User: The target is a bacterial aldehyde-activating protein: MKTTYHDSCHCGAVRYAAALDLSEGVRRCNCSYCAKTRYAKAFTGDDELTILAGKEMLADYRGPDSVWPEDHIHHRFCTRCGVQVFSRGYLENFGGWFYAVNTATLDDASDEELAAAPIIYENGREDRQEEAPAVTSYL

The starting design is a 68-residue minibinder: SERLARITREYQRKMARLERFVRLLERKIRRGEDPAENRKRVAPDREFMAAFRANFEALAARVRAEEQ

Predicted structure:
Amino acid sequence: MKTTYHDSCHCGAVRYAAALDLSEGVRRCNCSYCAKTRYAKAFTGDDELTILAGKEMLADYRGPDSVWPEDHIHHRFCTRCGVQVFSRGYLENFGGWFYAVNTATLDDASDEELAAAPIIYENGREDRQEEAPAVTSYL
Amino acid sequence: SERLARITREYQRKMARLERFVRLLERKIRRGEDPAENRKRVAPDREFMAAFRANFEALAARVRAEEQ
């Protein structure tokens, strides 16, 4: 069942709300961005994340030579503290446009809720996100 | 160039995945499998694919220009 969580970056400048069902899983991906940022992601719909404060503190990151359309794969981070907060993307098998939310920003998720969430490993390096990669222990 | 070849292969692989998914939905529609819901899915996916193609073409042109 979806719950509205309240999220923030480390310094508190960026705040937002996201409707998430953690029982749907927290995703760990082996693509270079997710591995380098240690991104533990929960997905929500394009209309289920609301920025409450600090839009002006959000920067945008896309990888070099991104083949994706302009609106796909935008990683947002706080310019004051550097915390990566969420990403907007498109996944055809998830209904199209969505947000990936950094579950470390969920201020009102208990440790027990986070621990109970299933971990879903994704082979993003091969664009086979429906499959776990062969090695997951460092994700 | 190797840079252009790499971005082209990445685009082709990702677009082929999208095309396979959309063709599956279109087959489900023809079979009467939840056709109203699947039609709602197909149009946004086709719109995304058009934007994806346009972005790739622009990127490839920029890379070619930078490497001359």
């Amino acid at each position: 069942m979806k719950t509205t969580y309240h999220d923030s970056c480390h310094c508190g400048a960026v705040r937002y709300a996201a409707a998430l069902d953690l029982s749907e899983g927290v995703r760990r991906c082996n693509c270079s961005y997710c591995a380098k940022t240690r991104y533990a992601k929960a997905f929500t719909g394009d209309d289920e994340l609301t920025i409450l404060a600090g839009k002006e503190m959000l920067a945008d990151y896309r990888g070099p030579d991104s083949v994706w359309p302009e609106d796909h794969i935008h990683h947002r981070f706080c310019t004051r503290c550097g915390v990566q907060v969420f990403s907007r993307g498109y996944l055809e098998n998830f209904g199209g446009w969505f947000y990936a939310v950094n579950t470390a920003t969920l201020d009102d998720a208990s440790d027990e809720e986070l621990a109970a969430a299933p971990i879903i490993y994704e082979n993003g390096r091969e664009d086979r996100q429906e499959e776990a990669p062969a090695v997951t222990s460092y994700l | 160039s190797e840079r252009l070849a790499r971005i082209t292969r990445e685009y082709q692989r990702k677009m082929a995945r999208l095309e396979r998914f959309v063709r599956l939905l279109e087959r489900k529609i023809r079979r009467g499998e939840d056709p109203a819901e699947n039609r709602k899915r197909v149009a946004p996916d086709r719109e995304f694919m058009a934007a994806f193609r346009a972005n790739f073409e622009a990127l490839a042109a920029r890379v070619r220009a930078e490497e001359q």

Where does it sit?

Reply: Its two helices face a site made mostly of loops, where the target's Val67, Trp68 and Pro69 offer nonpolar surface and its Asp65, Glu92 and Asp127 carry negative charge. All structures and binding effects here are computed, not measured, and may be mistaken.

User: Binder phenylalanine 52 to leucine: keep or toss, on predicted binding?

Reply: Keep; predicted binding improves, making this variant the incumbent. Both side chains pack from helix 2 against target Val67, Trp68 and Pro69, though the smaller leucine may fit more easily. Binder Arg13 and Arg17 also gain packing.

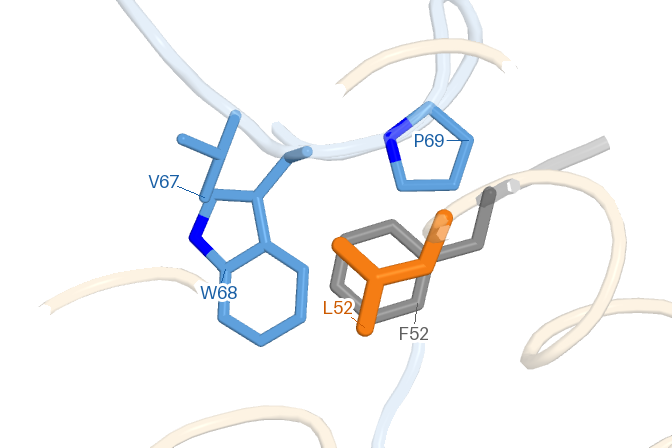
Phenylalanine 52 to leucine beside target Val67, Trp68 and Pro69, with the old side chain gray, the new orange and the target's residues blue. Here and below, any dashes link polar atoms that lie close in one sampled model; the description keeps to bonds found in a majority of the models.

User: Would isoleucine 7 to asparagine with arginine 17 to lysine be expected to mature affinity?

Reply: No, predicted affinity erodes sharply. In the incumbent's helix 1, Ile7 rests on target Asp65, and Arg17 forms salt bridges with target Glu92 and Asp127. The variant cannot be placed reliably, and neither swap can be singled out.

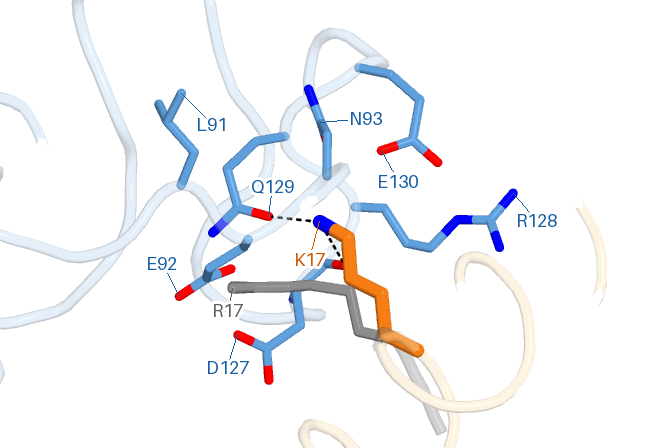
Arginine 17 to lysine, with target Glu92, Asp127 and Gln129.

User: Does arginine 17 to aspartate cost any predicted binding?

Reply: Yes, a large loss is predicted. The new pose is uncertain, but an acid replacing arginine would plausibly repel its former partners, target Glu92 and Asp127.

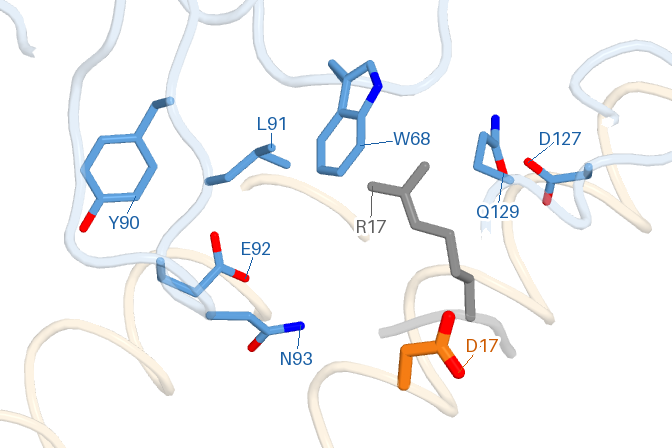
Arginine 17 to aspartate, with target Glu92, Asp127 and Gln129.

User: With glutamate 10 to leucine, is the variant predicted to bind less or more avidly than the incumbent?

Reply: Less avidly, as modelled. This helix 1 position trades packing on target Val67 for packing on target Asp127. A like-charge pairing disappears, but leucine may suit that acid poorly, and binder Arg17 loses its hydrogen bond to target Gln129.

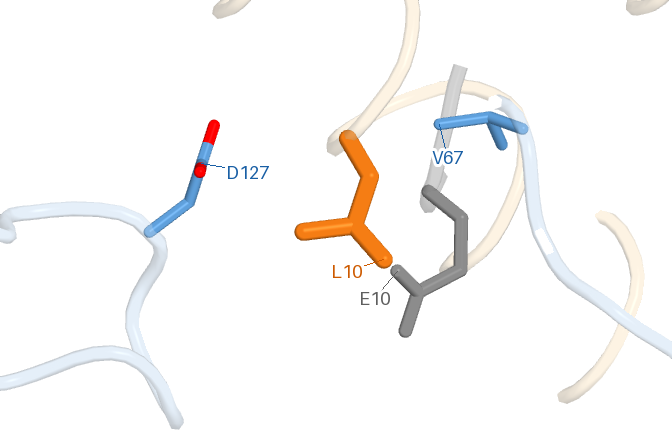
Glutamate 10 to leucine, with target Val67 and Asp127.

User: Up, down or flat: where does predicted binding go with phenylalanine 21 to arginine, asparagine 55 to methionine and leucine 59 to tyrosine?

Reply: Far down, in the prediction. Binder Phe21 ordinarily packs against target Glu92 and Asn93, binder Asn55 hydrogen-bonds to the target backbone from Ser66 to Trp68, and binder Leu59 meets target Asp65 and Val67. No dependable pose shows what replaces these contacts.

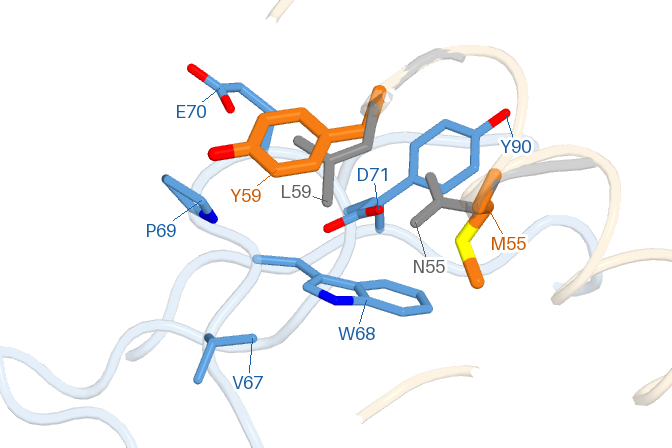
Asparagine 55 to methionine and leucine 59 to tyrosine near target Val67, Trp68 and Pro69, with the old binder overlaid on the new pose.

User: Lysine 14 to glutamine plus asparagine 55 to histidine: keep or toss?

Reply: Toss; predicted binding worsens greatly. Binder Lys14, on helix 1, packs against target Val67 and Trp68 and pairs with target Asp127. Losing its charge or binder Asn55's hydrogen bonds could matter, but the variant's placement is too uncertain to tell.

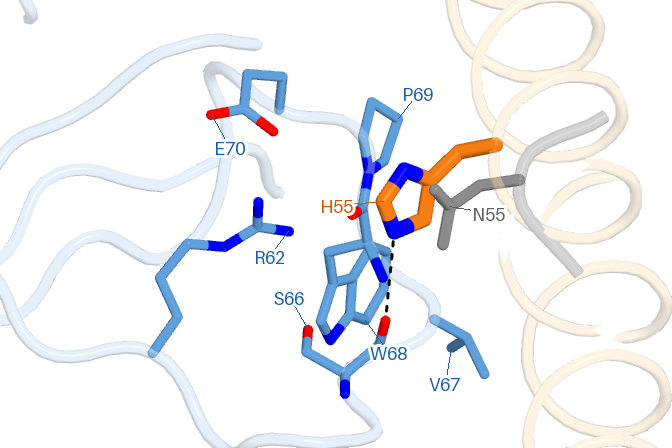
Asparagine 55 to histidine, with target Ser66, Val67 and Trp68.

User: Would alanine 51 to glycine count as affinity-maturing in the predictions?

Reply: No, computed affinity stays about flat, so alanine remains. Its methyl group on helix 2 meets target Pro69, which glycine only grazes, suggesting that this contact contributes little.

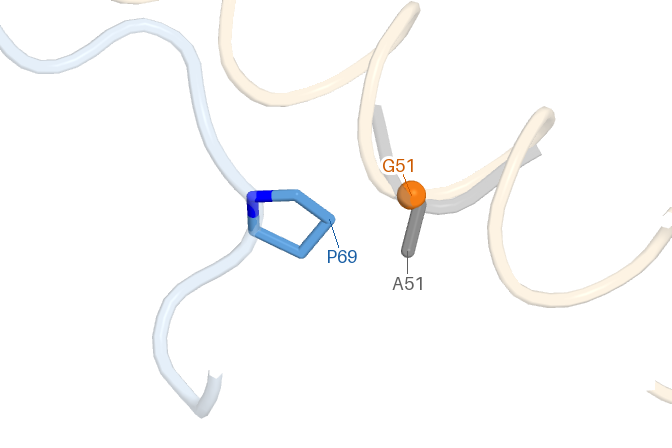
Alanine 51 to glycine, with target Pro69.

User: Is there a predicted binding cost to glutamate 10 to serine with leucine 52 to methionine?

Reply: No, a gain is predicted, and both swaps join the incumbent. Serine removes a negative charge near target Asp127 while hardly touching it, and methionine preserves packing on target Trp68 and Pro69. Binder Arg17's salt bridge moves from target Asp127 to Glu130. Either swap could be responsible.

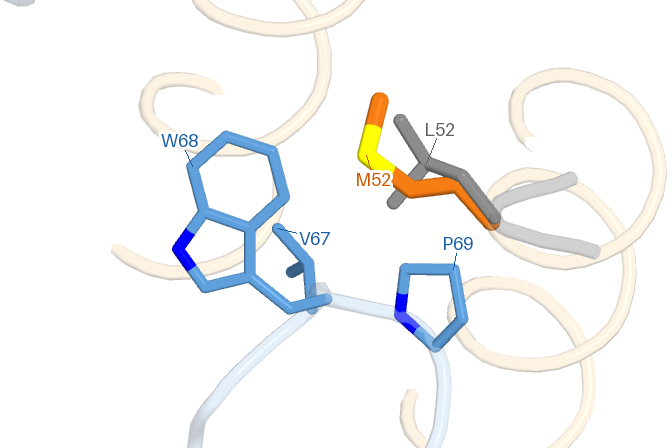
Leucine 52 to methionine, with target Val67, Trp68 and Pro69.

User: Is the alanine 5 to glutamate variant expected to bind less or more avidly?

Reply: About equally avidly, by prediction, so the incumbent stands. Neither residue at this helix 1 position makes steady contact with the target.

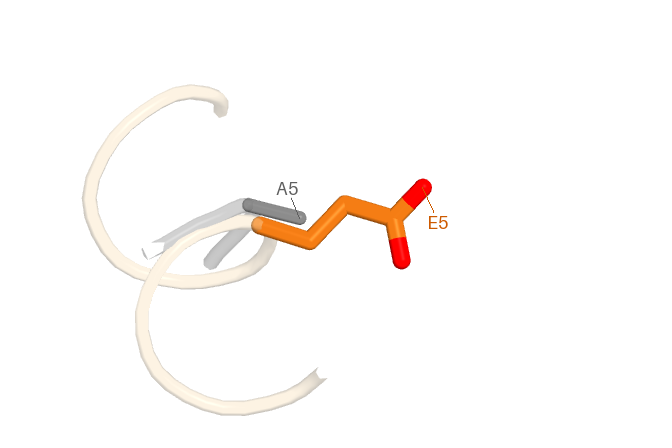
Alanine 5 to glutamate, with no target residue close enough to draw.

User: Up, down or flat for lysine 14 to glutamine with alanine 36 to glutamate?

Reply: Predicted binding goes steeply down. Glutamine loses the salt bridge to target Asp127 and the packing on target Trp68. Binder position 36, on helix 2, has no lasting target contact either way, so lysine's loss is the likelier cause, though it is not isolated.

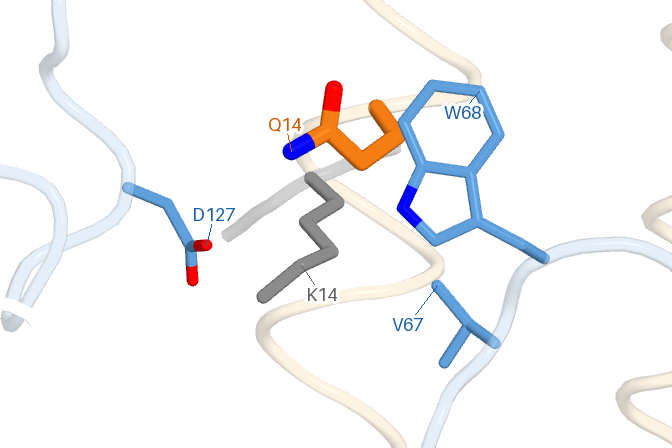
Lysine 14 to glutamine, with target Val67, Trp68 and Asp127.

User: Phenylalanine 56 to leucine: keep or toss?

Reply: Toss; modelled binding worsens. Both residues merely brush target Val67 from helix 2, so their direct contacts don't explain it. Elsewhere, binder Arg17 loses its salt bridge to target Glu130.

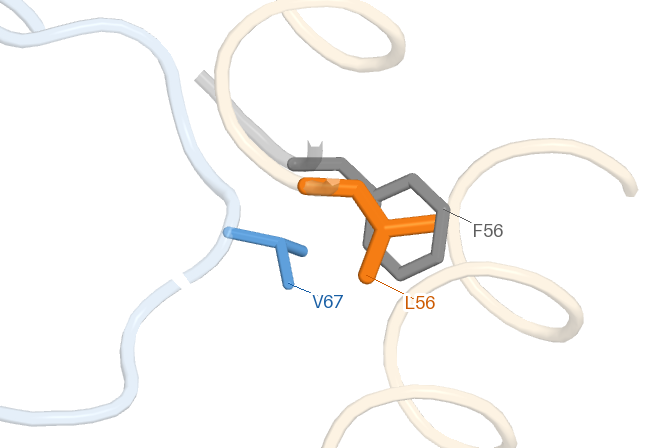
Phenylalanine 56 to leucine, with target Val67.

User: Would aspartate 45 to serine be predicted to mature affinity?

Reply: Yes, predicted affinity rises, and serine is carried forward. Aspartate on helix 2 skims target Tyr90 and Glu92; serine skims only the latter. Removing negative charge beside that acid may be the benefit, and binder Leu18 also gains packing on target Asn93.

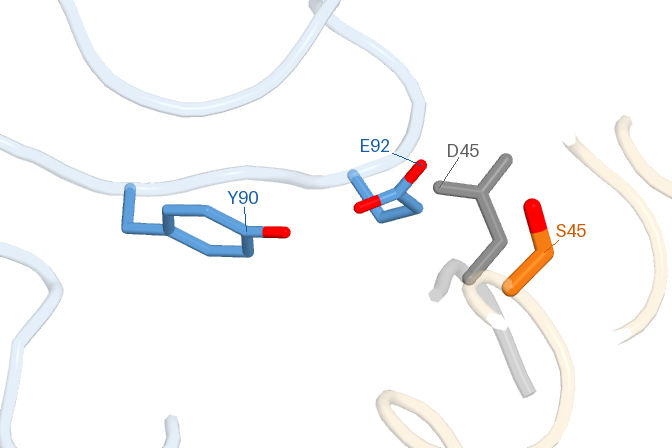
Aspartate 45 to serine, with target Tyr90 and Glu92.

User: Do alanine 5 to arginine, lysine 14 to glutamine and methionine 52 to phenylalanine together cost anything?

Reply: Yes, much predicted binding is lost. Binder Arg5 makes no steady contact, and binder Phe52 keeps methionine's partners. Glutamine still packs on target Trp68 but offers target Asp127 a hydrogen bond instead of a salt bridge, again suggesting that the charge matters.

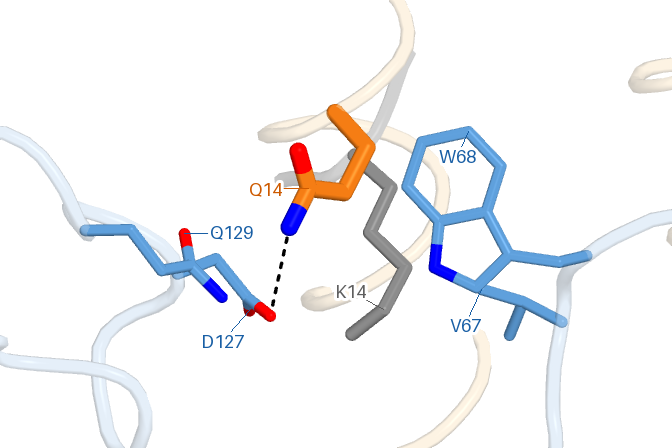
Lysine 14 to glutamine, with target Val67, Trp68, Asp127 and Gln129.

User: With alanine 5 to glutamate, proline 44 to arginine and alanine 65 to glutamate, is modelled binding less or more avid?

Reply: More avid, as predicted, and all three enter the incumbent. Proline only packs against target Glu92, whereas arginine forms a salt bridge with it; replacing proline may also steady helix 2. Neither new glutamate engages the target, so arginine is the likely but unproven contributor.

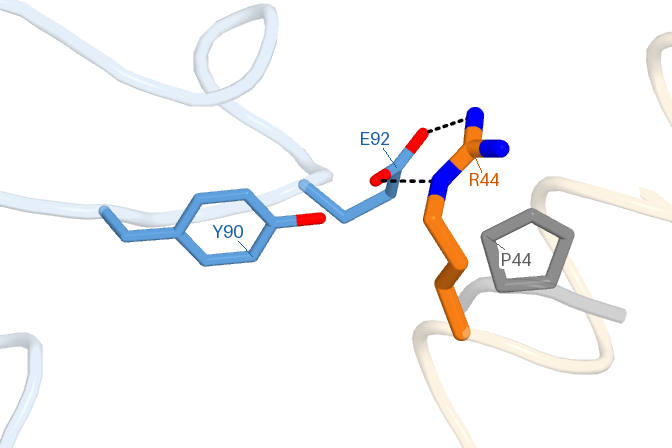
Proline 44 to arginine, with target Tyr90 and Glu92.

User: Up, down or flat for tyrosine 11 to lysine with arginine 41 to tryptophan?

Reply: Down, for computed binding. Lysine on helix 1 retains tyrosine's contact with target Val67. Tryptophan on helix 2 lies against target Glu92 and Gly95, but binder positions 41 and 44 both lose their salt bridges to that glutamate, which may explain the drop.

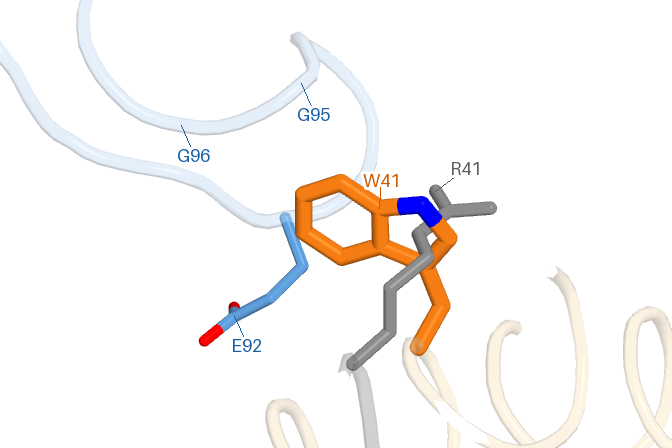
Arginine 41 to tryptophan, with target Glu92, Gly95 and Gly96.

User: Lysine 14 to asparagine, phenylalanine 21 to histidine and arginine 41 to glutamate: keep or toss?

Reply: Toss; expected binding is far worse. Asparagine reduces the salt bridge with target Asp127 to a hydrogen bond. Histidine still touches target Asn93 but loses target Glu92, and the new glutamate faces that same acid with like charge. Each could contribute.

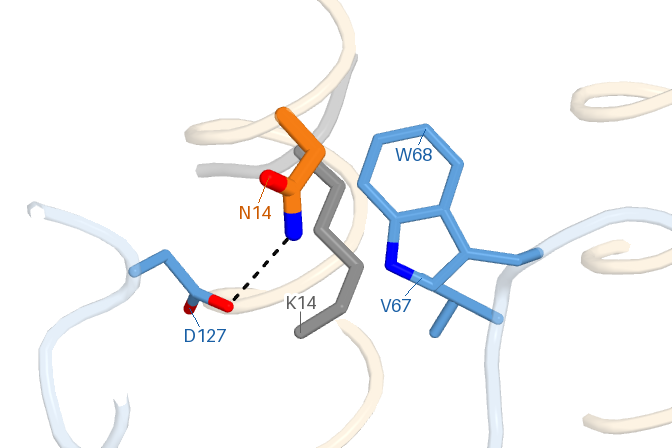
Lysine 14 to asparagine, with target Val67, Trp68 and Asp127.

User: Would arginine 3 to alanine with phenylalanine 48 to tyrosine mature predicted affinity?

Reply: No, it is predicted to erode severely. Tyrosine on helix 2 keeps phenylalanine's packing and adds a hydrogen bond to the backbone of target Tyr90. On helix 1, however, alanine forfeits the salt bridge to target Asp65, and binder Ile7 loses its packing there. That loss may dominate, or the added hydroxyl may be costly to accommodate.

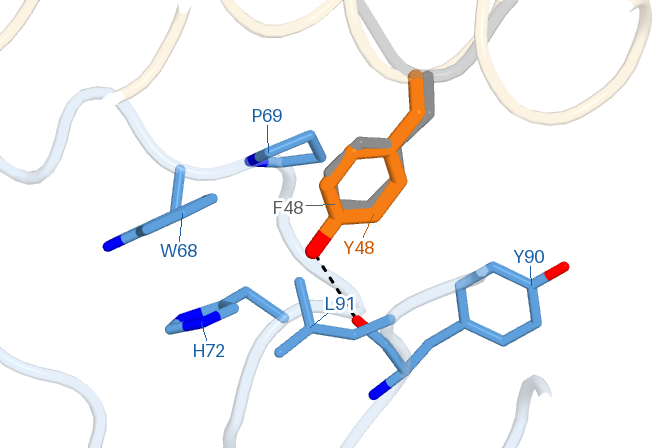
Phenylalanine 48 to tyrosine, with target Trp68, Pro69, His72, Tyr90 and Leu91.

User: Do serine 10 to asparagine, phenylalanine 21 to glutamine and leucine 59 to tyrosine carry a cost?

Reply: Yes, predicted binding falls heavily, although tyrosine adds hydrogen bonds to target Asp65 and the backbone of target Pro64. Asparagine, like serine, makes only glancing contact, while glutamine loses phenylalanine's packing on target Glu92. New polar contacts may not repay lost nonpolar packing.

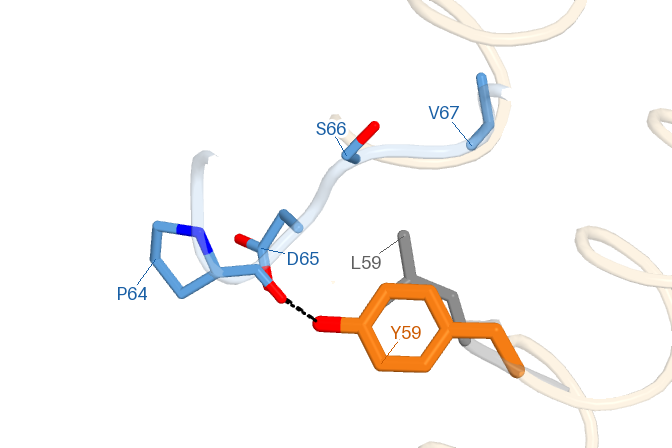
Leucine 59 to tyrosine, with target Pro64, Asp65, Ser66 and Val67.

User: Which design comes out best overall?

Reply: The incumbent, predicted to bind far better than the start: SERLERITRSYQRKMARLERFVRLLERKIRRGEDPAENRKRVARSREFMAAMRANFEALAARVREEEQ

It carries Glu5, Ser10, Arg44, Ser45, Met52 and Glu65, and its interface is modelled with confidence.

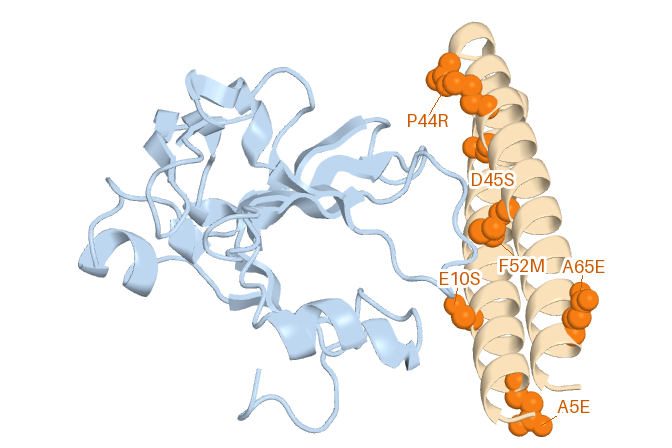
The final complex, with the target pale blue, the binder pale orange and side chains that differ from the start as orange spheres.

User: What does this target want from a binder?

Reply: The predictions favor positive side chains facing its acids: binder Arg3 at target Asp65, binder Arg13, Lys14 and Arg17 around target Asp127 and Glu130, and binder Arg41 and Arg44 at target Glu92. At binder positions 10 and 45, they lean toward small, neutral serine.

They also favor nonpolar packing on the target's Val67 to Pro69 stretch from binder Phe48, Met52 and Phe56, with binder Asn55 hydrogen-bonding to its backbone and binder Phe21 covering target Glu92 and Asn93.

They argue against placing acids beside the target's acids, neutralizing binder Lys14 or making binder Phe21 polar, though those last two lessons come only from combined swaps.